Designing an antibody Fv against a Fido domain-containing protein from Meiothermus hypogaeus

This site posed a problem of mixed chemistry. Exposed aromatic and aliphatic side chains lay among basic residues, acids and amides, so a binder had to cover greasy surfaces while supplying partners for the polar groups it buried. The target was a Fido domain-containing protein from Meiothermus hypogaeus, and the binder was an antibody Fv. All structures and outcomes here came from computation rather than experiment.

Target sequence: MALPSASFFYRYKGHRYPTGKLVEVLHRNALVRYGGLEGVRDKSALESALYAPISTAGGEDAYPTFFSKVAALGFRLVRNHAFHDANKRTAWLVVETTLHANNYYISRPAIEIEDIMVMMAAGYLSIEGFRVFLLIACNQDYTDKHL

Starting design: VH: QVQLQQSDAELVKPGASVKISCKASGYTFTDYFMHWAKQKPEQGLEWIGYIQPYNGNTKYNEKFKGKATLTADKSSSTAYMQLNSLTSEDSAVYFCKRTPEDHWGQGTTLTVSS VL: DIQMTQSPASLSVSVGETVTITCRASENIRVFVAWYQQKQGKSPQLLVYAADELADGVPSRFSGSGSGTQYSLKINSLQSEDFGSYYCQHEYELPHTFGGGTRLEIK

Co-folded model of the target and the binder:
């Protein structure tokens, strides 16, 4: 499935997911506020993260639910270290923006979000752990298997 | 075909309450959010709030807290907005709107008159 | 709350002209702007969401653009059915505020 690069989002199985165009805008926004070196450090790492929502294994989606797809996206952005600077901040902006594009709004304090992103970057939080956090942050039942 | 069918126009007296319905068809009601908006004649739109029918979660514009109450009935695929303590300032057209992939109801005109 | 300042309030133009309507947000709303068309006596209809995504079934003469605080809706080669009112709305955070509207009238 080809990803449309002219728009900020693409649609897949009833949801909207970010394109490289959106990530570029959000990364520039992170740099303007907080400074740092501009640019993509690793193109392959960035592409791997952006394709997480449509990734398949054995002919099935590797991440079967919306929140698992978004969690994988954020996890790959942080862990793959795709940008020279503002990597965690950019990853969070992409995740938050994707949730908002699908009508899910975050209701957690900034300090808690920072702690979660630091934990994930350091290897202490799995994709499933991040999915659980995202469900809680969007006022969803964190035990829900369909989201 | 996605359709949001709102209840008929209402003429009510000040101090009364009214409950406007928005019946959804043509999609899975619990997969989307339902928003409500107010429009006075020849004026702009105001966002009132939303309900997530999947779990009943609501959020309100602070301006409408205490005025509007949003509910949803999953079994009938119908969202409701109750407006309390009506005054002439509540006279408007009220819309429901599905999100994402927006579709608007046809509007319900509320007239509050003594 | 985030305010959306929409301009112009009204515009008198002829069929075939190109029109641009703008919205400025009081805070950075990234790309979370929707544009609606409302014909007299009808409900609003979505034209554009996420600043630049054309809604299904909307003619390609409509386009949206912008990021940050500045957003535009452009209508190329205006058709007679395009007259009516236009609204922007941000969807970045709650409450989702609307712009004041633009009435597009035939000259």
């Amino acid at each position: 499935m080809a990803l449309p690069s002219a728009s900020f989002f693409y649609r897949y199985k009833g949801h909207r997911y970010p394109t490289g165009k959106l990530v570029e805008v959000l990364h520039r926004n992170a740099l303007v506020r907080y400074g740092g070196l501009e640019g993509v450090r690793d193109k392959s790492a960035l592409e791997s993260a952006l394709y997480a929502p449509i990734s398949t294994a054995g002919g099935e989606d590797a991440y079967p639910t919306f929140f698992s797809k978004v969690a994988a996206l954020g996890f790959r952005l942080v862990r793959n270290h795709a940008f020279h600077d503002a990597n965690k901040r950019t990853a969070w902006l992409v995740v938050e923006t994707t949730l908002h594009a699908n009508n899910y709004y975050i209701s957690r304090p900034a300090i808690e979000i920072e702690d979660i992103m630091v934990m994930m970057a350091a290897g202490y939080l799995s994709i499933e752990g991040f999915r659980v956090f995202l469900l809680i942050a969007c006022n969803q039942d964190y035990t829900d298997k369909h989201l | 075909q996605v359709q949001l069918q709102q209840s008929d126009a209402e003429l009510v007296k000040p101090g009364a309450s009214v409950k406007i319905s928005c019946k959804a068809s043509g999609y899975t009601f619990t997969d989307y959010f339902m928003h409500w908006a107010k429009q006075k004649p020849e004026q702009g739109l105001e966002w009132i709030g939303y309900i997530q029918p999947y779990n009943g979660n609501t959020k309100y514009n602070e301006k409408f807290k205490g005025k509007a109450t949003l509910t949803a009935d999953k079994s009938s695929s119908t969202a409701y907005m109750q407006l309390n303590s009506l005054t002439s300032e509540d006279s408007a057209v009220y819309f429901c709107k599905r999100t994402p992939e927006d579709h608007w109801g046809q509007g319900t005109t509320l007239t509050v008159s003594s | 709350d985030i305010q959306m300042t929409q301009s112009p309030a009204s515009l008198s133009v002829s069929v075939g002209e190109t029109v641009t309507i703008t919205c400025r947000a009081s805070e950075n709303i990234r790309v979370f702007v929707a544009w609606y068309q409302q014909k007299q006596g009808k409900s609003p209809q979505l034209l554009v969401y996420a600043a630049d995504e054309l809604a299904d079934g909307v003619p390609s003469r409509f386009s949206g653009s912008g990021s940050g605080t500045q957003y535009s809706l452009k209508i190329n080669s205006l058709q007679s059915e395009d007259f009516g009112s236009y609204y922007c709305q941000h969807e970045y955070e709650l409450p989702h505020t609307f712009g004041g509207g633009t009435r597009l009238e035939i000259k």

Numbering runs sequentially along each chain and follows no antibody convention. Binder residues carry VH or VL, and the others belong to the target.

In the starting model, VH met the target's loops around N103 to Y105 and N139 to L147. VL covered F8, F9 and the helical surface from E96 to A101, and formed salt bridges with R11, K21 and E96. Each variant was built on the best design so far, called the baseline, and compared with it.

Variant 1. VH T99→G + VL R30→F was predicted to perform better against the target than the starting design. In CDR-H3, VH T99 had hydrogen-bonded to N103, which the glycine only grazed. In CDR-L1, VL R30 had packed on L26 and E96, with a salt bridge to E96 and a hydrogen bond to T97. The phenylalanine exchanged those polar bonds for packing on L26, N29 and L93. Nearby, VL F32 gained contact with F9 and VL Y92 with H100, while VL L94 replaced VL H96 in packing on Y105. This comparison alone could not apportion the credit, and both mutations entered the baseline.

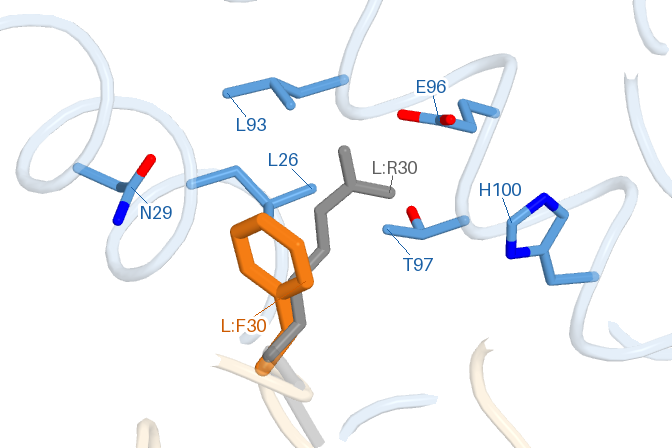
VL R30→F beside target L26, N29, L93, E96 and T97, with the old side chain gray, the new one orange and target residues blue. Each close-up shows one of several predicted models, with close polar atoms joined by dashes; the discussion ignores those that don't recur across predictions.

Variant 2. With VH N55→Y, predicted binding fell far below the baseline. The CDR-H2 asparagine had hydrogen-bonded to Q140, and the variant yielded no reliable model of the complex. A large ring probably could not reproduce the short amide's bonding geometry. The asparagine stayed.

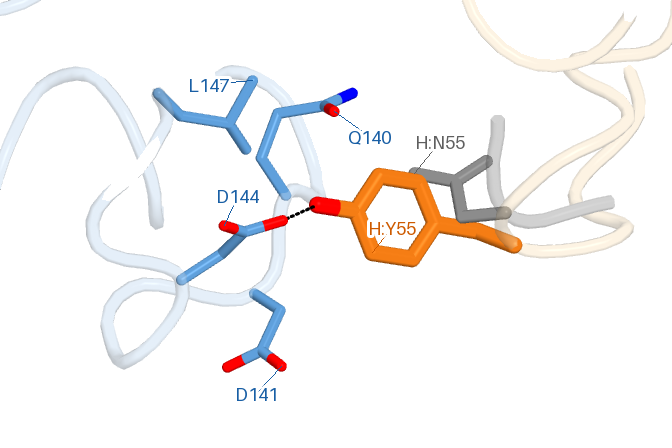
VH N55→Y near target Q140, D141, D144 and L147.

Variant 3. Under VL F30→R, predicted affinity went up, and this reversion became the baseline. The arginine gave up the ring's contacts with N29 and L93 but still lay against L26, and it recovered the E96 salt bridge and T97 hydrogen bond. VL Y92 lost its packing on H100. Arginine seemed to suit this spot because it offers both a hydrocarbon stem and a charged tip. The design now differed from the start only by VH T99→G, which identified the glycine as beneficial despite the hydrogen bond it had cost.

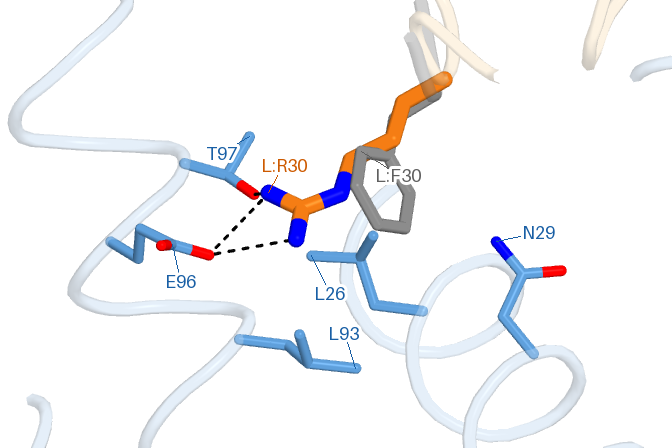
VL F30→R among target L26, N29, L93, E96 and T97.

Variant 4. With VH E101→R in place, the binder was expected to bind far worse, and no dependable pose emerged. This CDR-H3 glutamate had formed a salt bridge with R11. Reversing its charge presumably turned attraction into repulsion on a strand surface that also carried R16. The mutation was dropped.

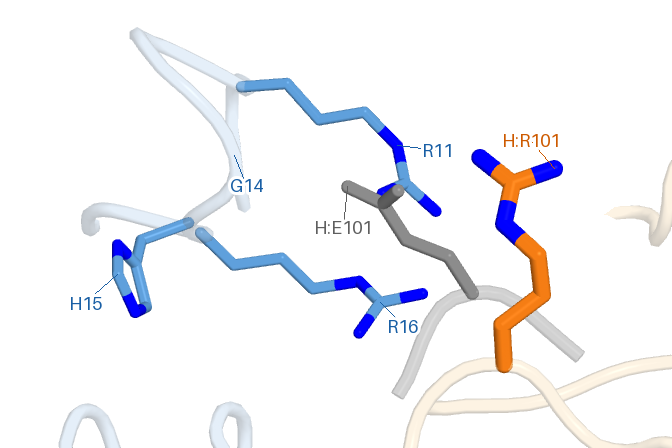
VH E101→R near target R11, G14, H15 and R16.

Variant 5. VH F33→W + VH N57→V performed far worse than the baseline in the prediction and was discarded. VH F33, in CDR-H1, had rested on N103 and Y104, while VH N57, in CDR-H2, had hydrogen-bonded to the N139 backbone. The variant could not be placed with confidence. Tryptophan may have been too large, and a valine side chain cannot hydrogen-bond, but their effects were not separated.

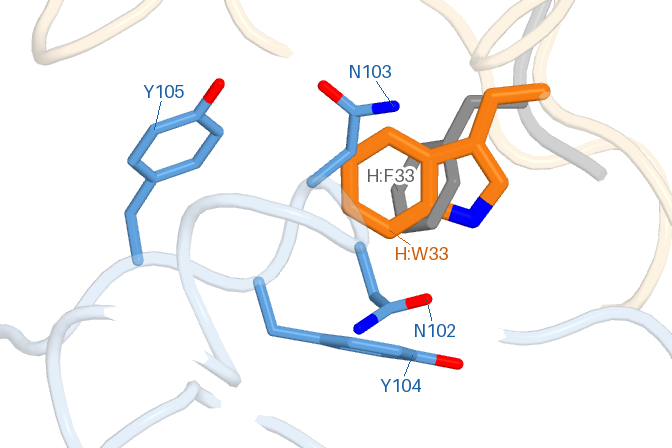
VH F33→W beside target N102, N103, Y104 and Y105.

Variant 6. The predicted binding of VL A50→S + VL E53→F fell well short of the baseline, with no trustworthy pose. In CDR-L2, VL A50 had packed on F9, and VL E53 had lightly brushed S7 and F9. Serine may have put an unwelcome hydroxyl against the ring, or phenylalanine may have added bulk and removed a useful charge near the basic strand. Neither mutation was kept.

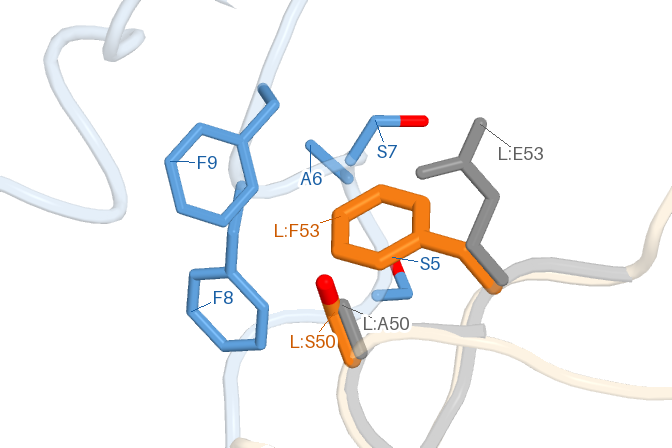
VL A50→S + VL E53→F, laid onto the earlier design's pose, near target S7, F8 and F9.

Variant 7. Under VH N57→T + VH G99→V, computed affinity dropped sharply, so the baseline stood. The threonine lost the asparagine's bond to the N139 backbone and found no stable replacement. Valine touched N103 as lightly as glycine had, but neighboring VH P100 lost its packing on N102. Together with the earlier benefit of removing threonine at VH 99, this suggested that a branched side chain there hindered the loop's fit. The lost VH N57 bond could equally have caused this drop.

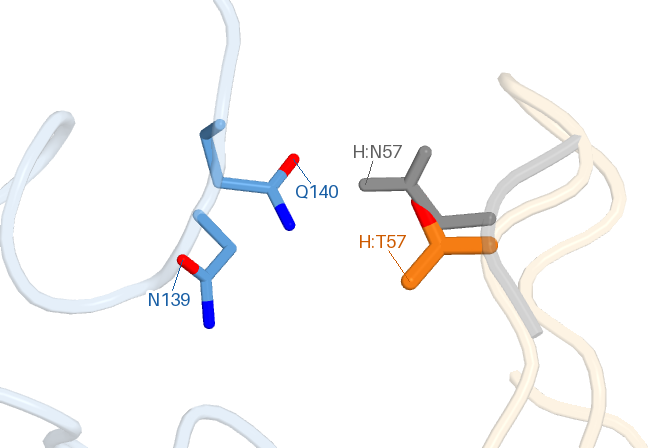
VH N57→T beside target N139 and Q140.

Variant 8. VH F33→Y + VL D52→F was expected to bind much more weakly and was set aside. VH F33 had packed on N103 and Y104, and VL D52, in CDR-L2, on F8. With no credible pose for the variant, crowding by either the added hydroxyl or the new ring remained a guess. Both substitutions at VH F33 had now fared poorly, though each came with another mutation.

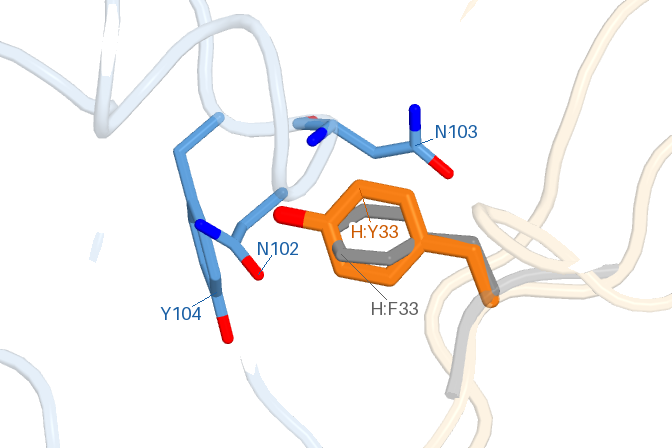
VH F33→Y, laid onto the earlier design's pose, beside target N102, N103 and Y104.

Variant 9. Against the target, VL Y49→K + VL Y92→W was predicted to do better, and it became the baseline. The framework residue VL Y49 had packed on and hydrogen-bonded to R16. Lysine scarcely reached R16, which now formed a salt bridge with VL E53. In CDR-L3, VL W92 kept the tyrosine's backbone hydrogen bond to H100 and spread its larger ring over E96, T97 and H100, while VL R30 lost its bond to T97. The gain could have come from the broader packing, the new charge pair or both.

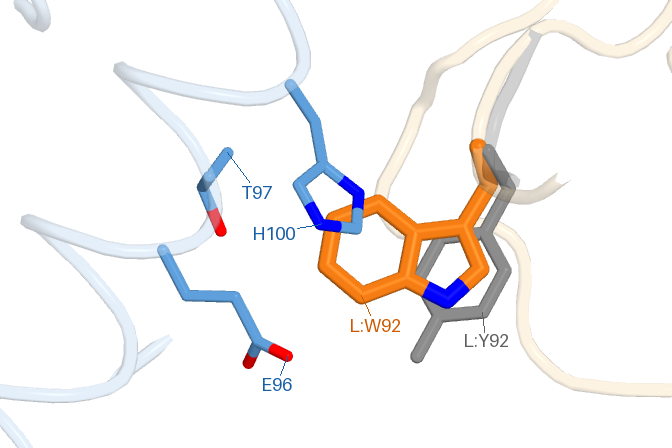
VL Y92→W against target E96, T97 and H100.

Variant 10. With VH Y32→F, predicted binding roughly matched the baseline, which was retained. Both rings made only glancing contact with G14, so the hydroxyl of this CDR-H1 tyrosine apparently contributed little.

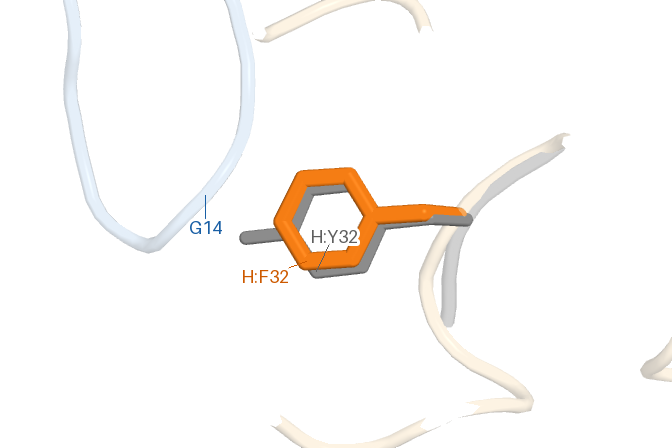
VH Y32→F near target G14.

Variant 11. Under VH Q52→L, predicted affinity fell steeply, and the mutation was rejected. The CDR-H2 glutamine had hydrogen-bonded to Q140, whereas leucine merely brushed Y104. The changes spread further: VH P100 left N102 and N103, VL E53 lost its bridge to R16, and VL K49 came close to the like-charged R11. The amide therefore seemed to help position the whole Fv, a job that a nonpolar side chain of similar size could not do.

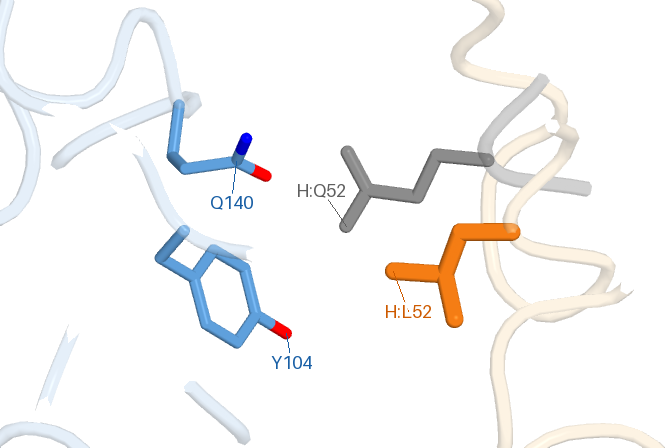
VH Q52→L near target Y104 and Q140.

Variant 12. With VL D52→S in place, the binder was expected to bind about as well as before, and the baseline stood. Aspartate had packed on S7 and F8 and formed a salt bridge with K21, while serine kept only a faint contact with F8. That bridge seemed worth little, perhaps because water competes well for exposed charges.

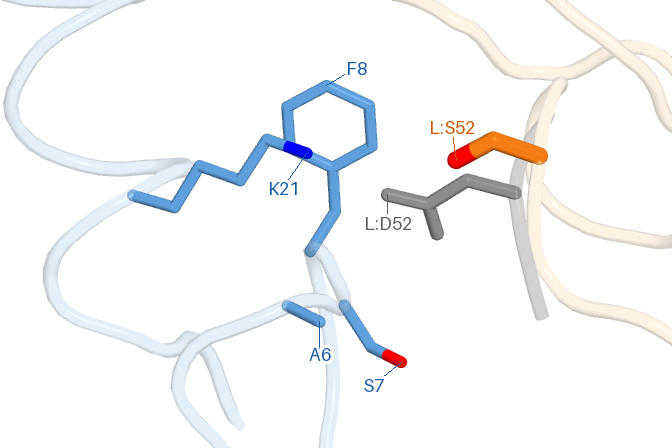
VL D52→S near target A6, S7, F8 and K21.

Variant 13. VL V31→K + VL L94→V was predicted to perform far worse and was not kept. VL V31, in CDR-L1, had packed on F8, and VL L94, in CDR-L3, on Y105. The variant had no reliable pose. Lysine may have forced a charge onto a nonpolar patch near K21, or the shorter valine may have failed to reach Y105.

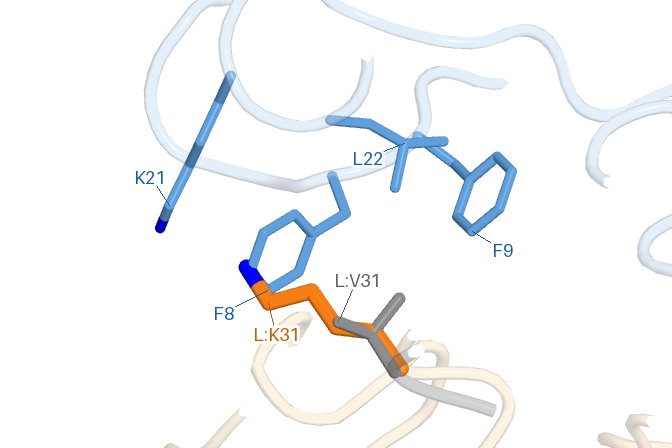
VL V31→K, laid onto the earlier design's pose, near target F8, F9, K21 and L22.

Variant 14. The modelled binding of VL D52→N + VL W92→Y paralleled the baseline, which stayed in place. Asparagine lost the K21 bridge and S7 packing, but remained on F8 and hydrogen-bonded to the A6 backbone. Tyrosine lost the tryptophan's packing but kept the backbone bond to H100, and VL R30 regained its bond to T97. These exchanges may have balanced out, which cautioned against crediting tryptophan alone for variant 9.

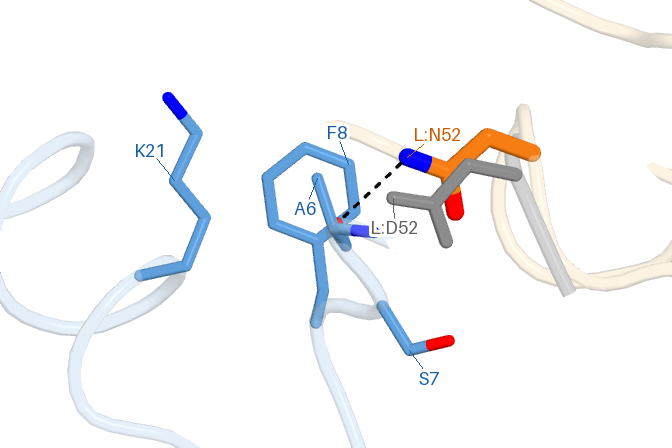
VL D52→N near target A6, S7, F8 and K21.

Variant 15. Under VL E93→A, predicted affinity held about steady, and the glutamate was retained. This CDR-L3 residue had only skimmed H100 and Y105. Alanine still skimmed Y105, and VL R30 recovered its T97 bond. The acid appeared dispensable.

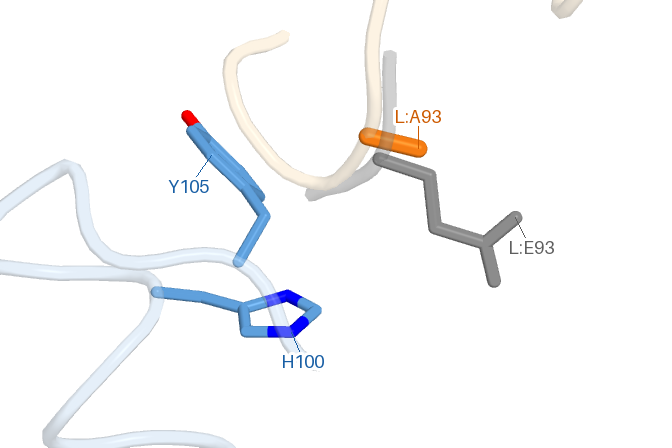
VL E93→A near target H100 and Y105.

Variant 16. VL D52→E was expected to bind much like the baseline and was not adopted. The longer acid preserved the F8 packing and K21 salt bridge but no longer packed on S7. As with serine and asparagine, the position seemed tolerant of polar replacements.

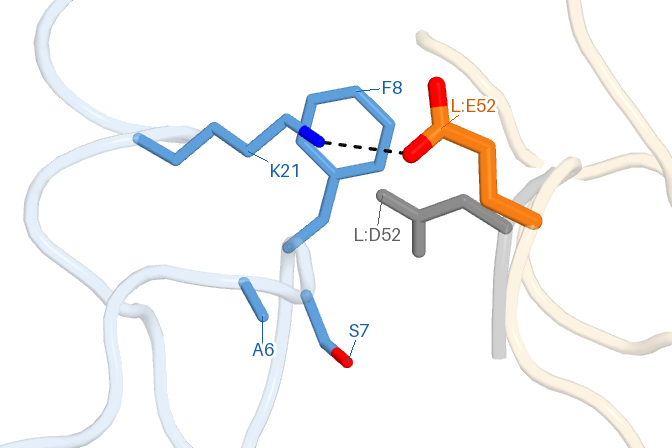
VL D52→E near target A6, S7, F8 and K21.

The best design overall was variant 9, which carried VH T99→G + VL Y49→K + VL Y92→W. It had a confidently modelled interface and was predicted to bind far better than the start.

Final design: VH: QVQLQQSDAELVKPGASVKISCKASGYTFTDYFMHWAKQKPEQGLEWIGYIQPYNGNTKYNEKFKGKATLTADKSSSTAYMQLNSLTSEDSAVYFCKRGPEDHWGQGTTLTVSS VL: DIQMTQSPASLSVSVGETVTITCRASENIRVFVAWYQQKQGKSPQLLVKAADELADGVPSRFSGSGSGTQYSLKINSLQSEDFGSYYCQHEWELPHTFGGGTRLEIK

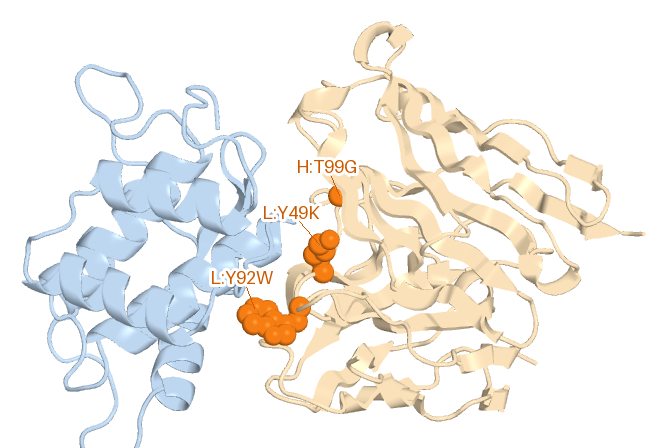
The whole final complex, with the target pale blue, the binder pale orange and side chains that differ from the start as orange spheres.

For this target, the predictions favored amides at VH 52 and VH 55 facing Q140, and probably at VH 57 facing the N139 backbone. They favored glycine at VH 99, with VH P100 resting on N102 and N103, and complementary charges: an acid at VH 101 for R11 and arginine at VL 30 for E96. The best model also paired VL E53 with R11 and R16, with lysine at VL 49.

Nonpolar contacts came from VH F33 on N103 and Y104, VL V31 on F8, VL A50 on F9 and VL L94 on Y105, although these were only changed alongside other mutations. Either tryptophan or tyrosine appeared workable at VL 92 beside H100. VH 32, VL 93 and VL 52 tolerated modest substitutions.

The predictions argued most clearly against replacing the Q140-facing amides with nonpolar or bulky side chains, and against a positive charge at VH 101. More tentatively, they disfavored branching at VH 99 and adding bulk or polarity to the nonpolar contacts.